Researcher: A lone phenylalanine sits among acidic side chains on this helical site. The target is a HEPN domain-containing protein from Deinococcus: MTPFEKARISLQAALQLLKASPSAQAHNQVVHHLHDAHDLIRPETKSGSTGQPFEPLKPKLLSFSQYQRHATEARDHTQEALDELEFMLEEGISAEWVNSIADSIHEAYEKL

The starting nanobody, numbered sequentially, is: EVQLVESGGGLVQAGGSLRLSCVASGIIDEGFLRAWYRQPPGNERDWVATISLFNTGYADSVKGRFTVSRDNAKNTLYLQMNSLEPEDTATYYCWDYHQKIWGQGTLVTVSS

How do they meet?

Modeller: Binder L33, W47, T50 and Y97 rest against that phenylalanine, target F87, while CDR2 reaches target E80, E84, W97 and S100. Structures and binding effects here are all computed estimates, untested by experiment. Each variant is compared with the reference, the best design so far.

Researcher: Before I order G57→H in CDR2, does it hurt binding?

Modeller: No, it is predicted to help, and becomes the reference. Glycine only grazes target W97; histidine packs against it and hydrogen-bonds to target E84 and S100. The pose also shifts, bringing binder A35 onto target F87 and breaking binder E30's salt bridge with target R75, so the benefit may not be purely local.

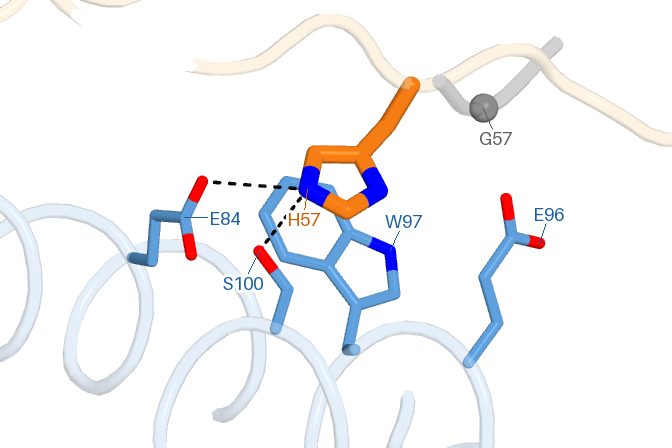
G57→H beside target E84, W97 and S100, with the old side chain gray, the new orange and target residues blue. Throughout, dashed lines are the polar contacts of just the one model drawn; a bond that most other predictions lack is treated as absent in the text.

Researcher: Where does N55→H, also in CDR2, land relative to the reference?

Modeller: On par in the predictions, so asparagine stays. Both residues hydrogen-bond to target E80, E84 and S100, and histidine's added packing brings no evident advantage.

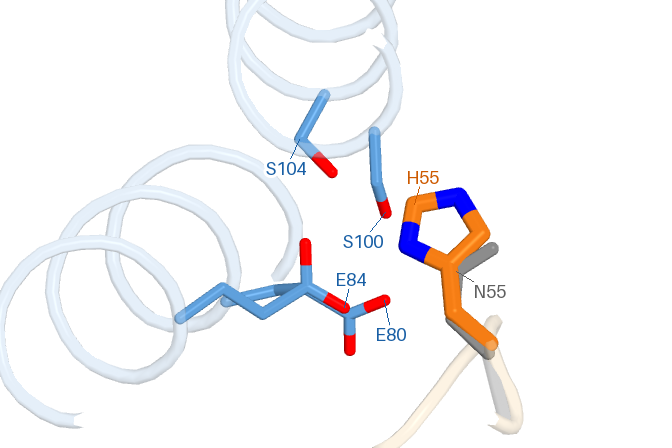
N55→H with target E80, E84 and S100.

Researcher: Is S52→K in CDR2 harmful or helpful?

Modeller: Very harmful, the model suggests. Serine hydrogen-bonds to target E80, but with lysine no reliable pose emerges. Despite the acidic surroundings, this spot may be unable to accommodate a long, charged side chain.

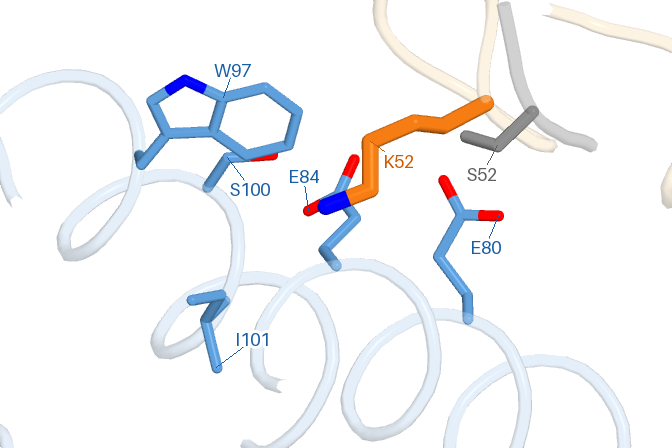
S52→K overlaid on the reference pose, near target E80, E84 and W97.

Researcher: Gain, loss or no change from neighbouring L53→P?

Modeller: No predicted change; leucine stays. Proline gives up packing on target D76 and, lacking an amide hydrogen, the backbone bond to target E80. Binder F54 loses its E80 bond too. The contacts don't explain why this is tolerated.

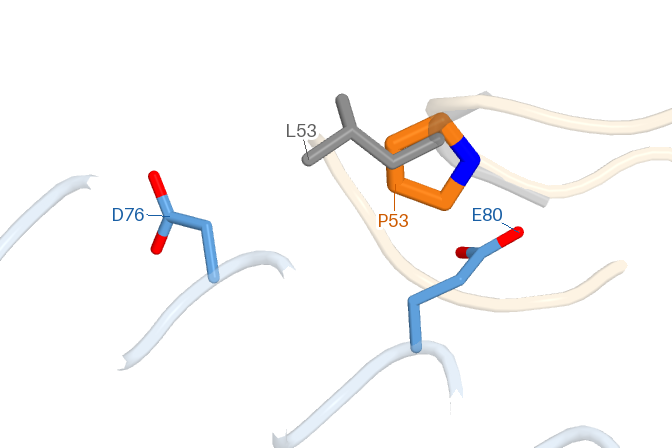
L53→P with target D76 and E80.

Researcher: Would L33→R in CDR1 hurt binding?

Modeller: Yes, predicted binding suffers badly. Leucine lies against target D83 and F87, whereas the arginine variant has no dependable pose. A bulky charged group probably suits that packing site poorly.

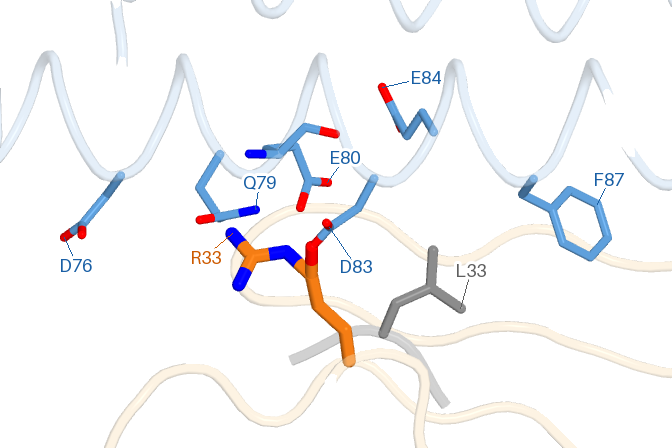
L33→R near target D83, E84 and F87.

Researcher: Where does T50→Q in CDR2 land?

Modeller: Far below the reference, as modelled. Threonine packs against target W97, and glutamine leaves the pose uncertain. A longer polar side chain may not fit beside that ring.

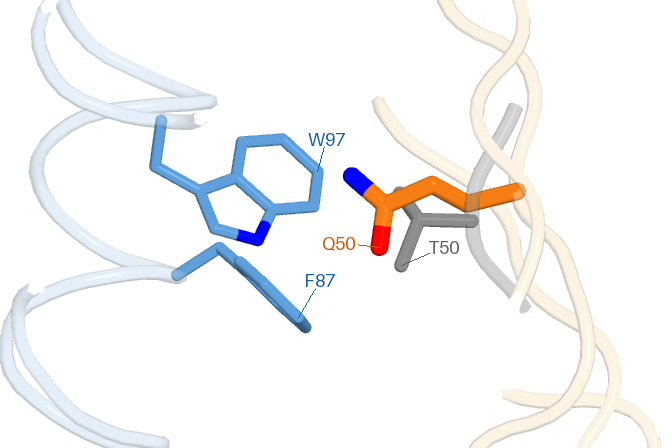
T50→Q with target F87 and W97.

Researcher: Is G31→K in CDR1 harmful or helpful?

Modeller: Neither, by prediction, so it isn't kept. Glycine just brushes target D83. Lysine forms a salt bridge with target D76 but also approaches positively charged target R75, and the effects may cancel.

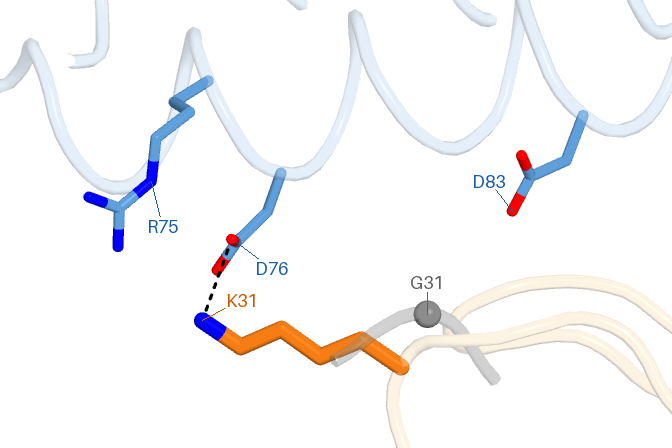
G31→K with target R75, D76 and D83.

Researcher: Gain, loss or no change from L33→G?

Modeller: A predicted loss. Leucine's packing on target D83 and F87 dwindles to a faint touch on D83, and binder A35 loses F87 too. Together with the arginine result, this suggests the position needs moderate nonpolar bulk.

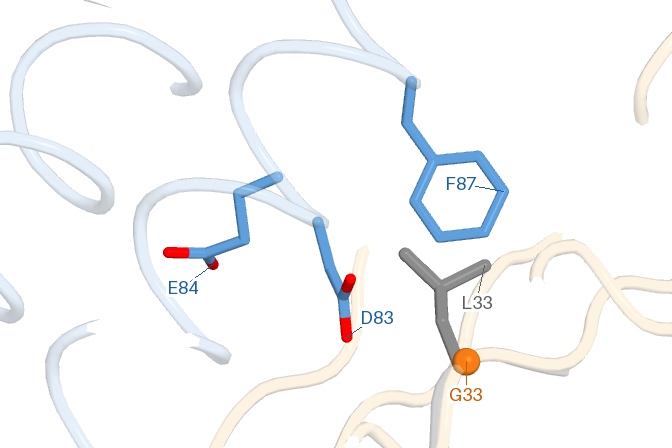
L33→G with target D83, E84 and F87.

Researcher: Before I order F54→L in CDR2, does it cost anything?

Modeller: Yes, binding is expected to weaken. Phenylalanine packs on target D76, H77 and E80. Leucine keeps H77 and the backbone bond to E80 and reaches target E107, but loses the other packing, while binder H57 loses its bond to target E84. Despite new contacts elsewhere, the broad ring seems the better fit.

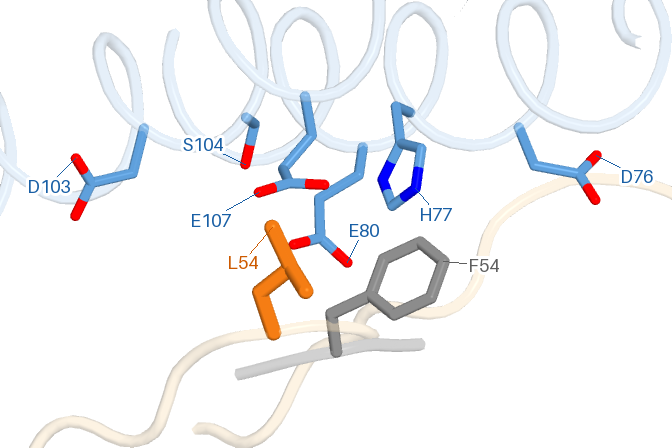
F54→L with target D76, H77, E80 and E107.

Researcher: Where does H57→W land?

Modeller: Below the reference in the model. Tryptophan packs on target E84 and W97 but forfeits histidine's hydrogen bonds to target E84 and S100. Binder N55 also loses its backbone bond to target E80. Extra surface apparently cannot replace those polar contacts.

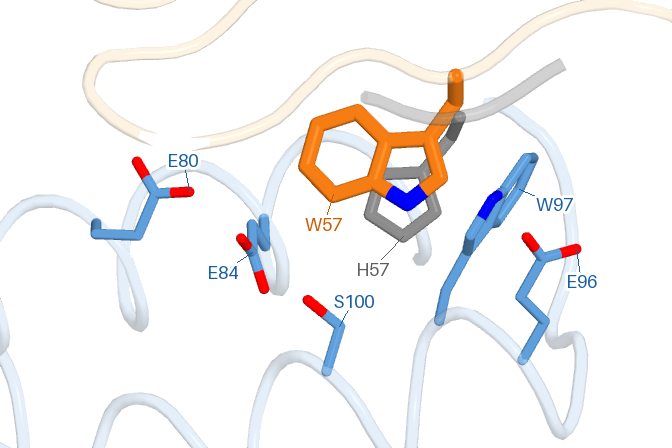
H57→W with target E84, W97 and S100.

Researcher: Is Y97→F in the binder's CDR3 harmful or helpful?

Modeller: Helpful, according to the prediction, and this is the new reference. Tyrosine hydrogen-bonds to target E86; phenylalanine instead packs on target E86, F87 and E90. Removing the hydroxyl probably lets the ring settle more snugly.

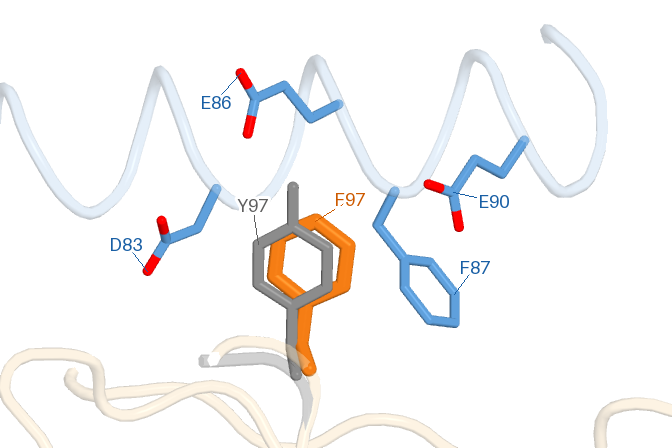
Binder Y97→F with target E86, F87 and E90.

Researcher: Gain, loss or no change from H57→F?

Modeller: A modelled loss. Phenylalanine packs on target E84, W97 and S100, but its side chain cannot hydrogen-bond, and binder N55's backbone bond to target E80 goes again. As with tryptophan, an aromatic ring alone seems insufficient.

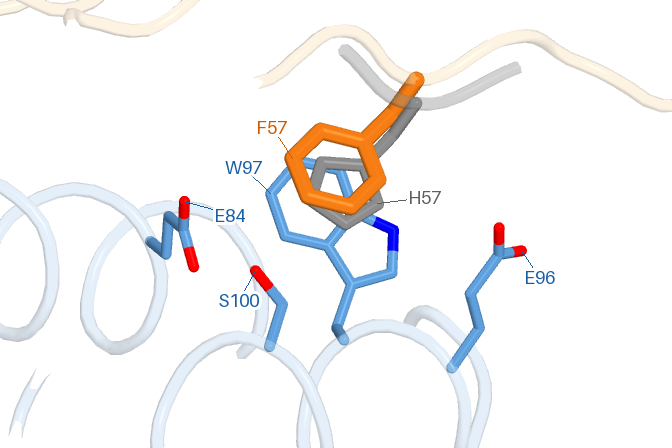
H57→F with target E84, W97 and S100.

Researcher: Does N55→V hurt binding?

Modeller: Yes, predicted binding suffers. Asparagine's hydrogen bonds to target E80, E84 and S100 give way to glancing contacts, and binder H98 stops packing on target D83. Valine lacks the polar groups that asparagine and histidine offer, a likely cause.

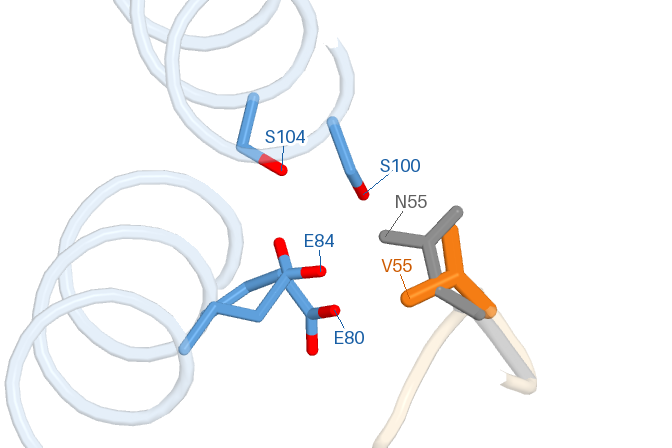
N55→V with target E80, E84 and S100.

Researcher: Where does K100→E in the binder's CDR3 land?

Modeller: Far below the reference, in the computed comparison. Lysine forms a salt bridge with target E90; glutamate finds no lasting contact. The substitution removes an attraction and probably adds repulsion from this acidic face.

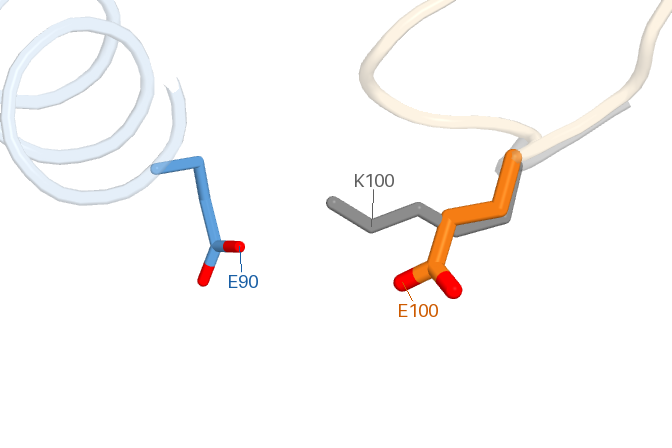
Binder K100→E with target E90.

Researcher: Is N55→G harmful or helpful?

Modeller: Severely harmful, by prediction, with no trustworthy pose. Glycine removes the side chain that bonds to target E80, E84 and S100, and may also loosen the loop.

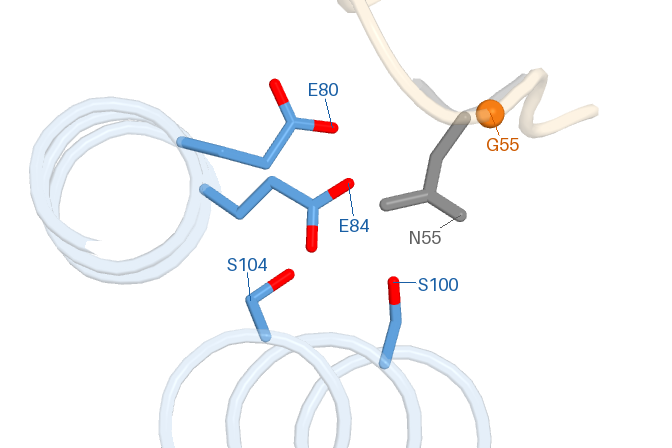
N55→G overlaid on the reference pose, near target E80, E84 and S100.

Researcher: Gain, loss or no change from S52→L?

Modeller: A predicted gain, making it the reference. Leucine trades serine's hydrogen bond to target E80 for packing on target E80, D83 and E84. Binder T50 also gains contact with target F87, and binder N55 bonds to target S104, though binder D60 nears like-charged target E96. Acidic side chains have nonpolar stems, which leucine may cover better than the longer, charged lysine.

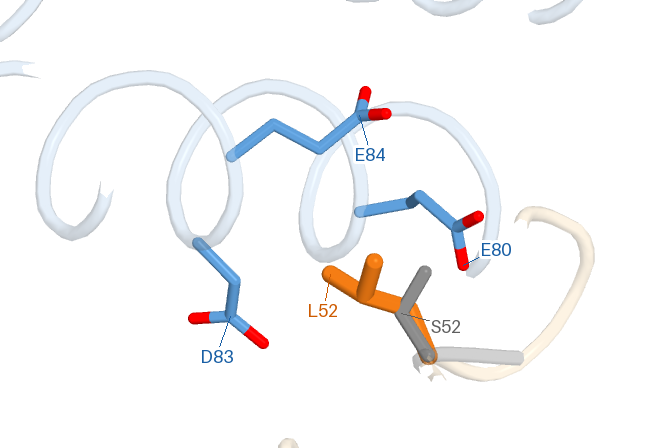
S52→L with target E80, D83 and E84.

Researcher: With that leucine in place, does N55→H hurt binding?

Modeller: No, it is predicted to be essentially neutral, and asparagine stays. Histidine keeps the bonds to target E80 and S104 but drops the one to target E84, while binder L52 loses target D83. Enough polar contact seems to survive.

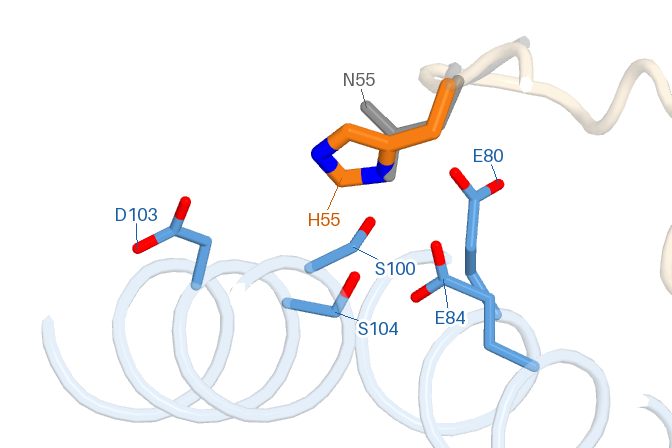
N55→H with target E80, E84 and S104.

Researcher: Which design comes out best overall?

Modeller: The one combining G57→H, Y97→F and S52→L. It has a confidently modelled interface and is predicted to bind far better than the start: EVQLVESGGGLVQAGGSLRLSCVASGIIDEGFLRAWYRQPPGNERDWVATILLFNTHYADSVKGRFTVSRDNAKNTLYLQMNSLEPEDTATYYCWDFHQKIWGQGTLVTVSS

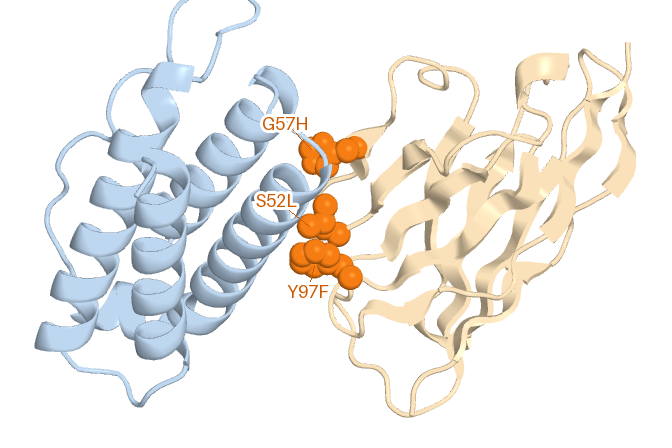
The final complex, target pale blue and binder pale orange, with side chains that differ from the start as orange spheres.

Researcher: So what does this target want from a binder?

Modeller: The predictions favor nonpolar packing combined with well-placed polar groups. Around target F87 and W97, they favor binder L33, a compact T50 and phenylalanine at binder position 97. Along the acidic helix, binder L52 and F54 supply packing, while the CDR2 backbone bonds to target E80. Binder position 55 does best with asparagine or histidine, position 57 with histidine bonding to target E84 and S100, and position 100 with lysine facing target E90.

They disfavor stripping side chains from binder positions 33 or 55, putting valine at 55 or larger aromatics at 57, shrinking 54, lengthening 50 to glutamine, and placing an acid opposite target E90. Nor is positive charge a general remedy on this acidic surface: it is predicted to add nothing at binder position 31, and to be very costly at 33 and 52.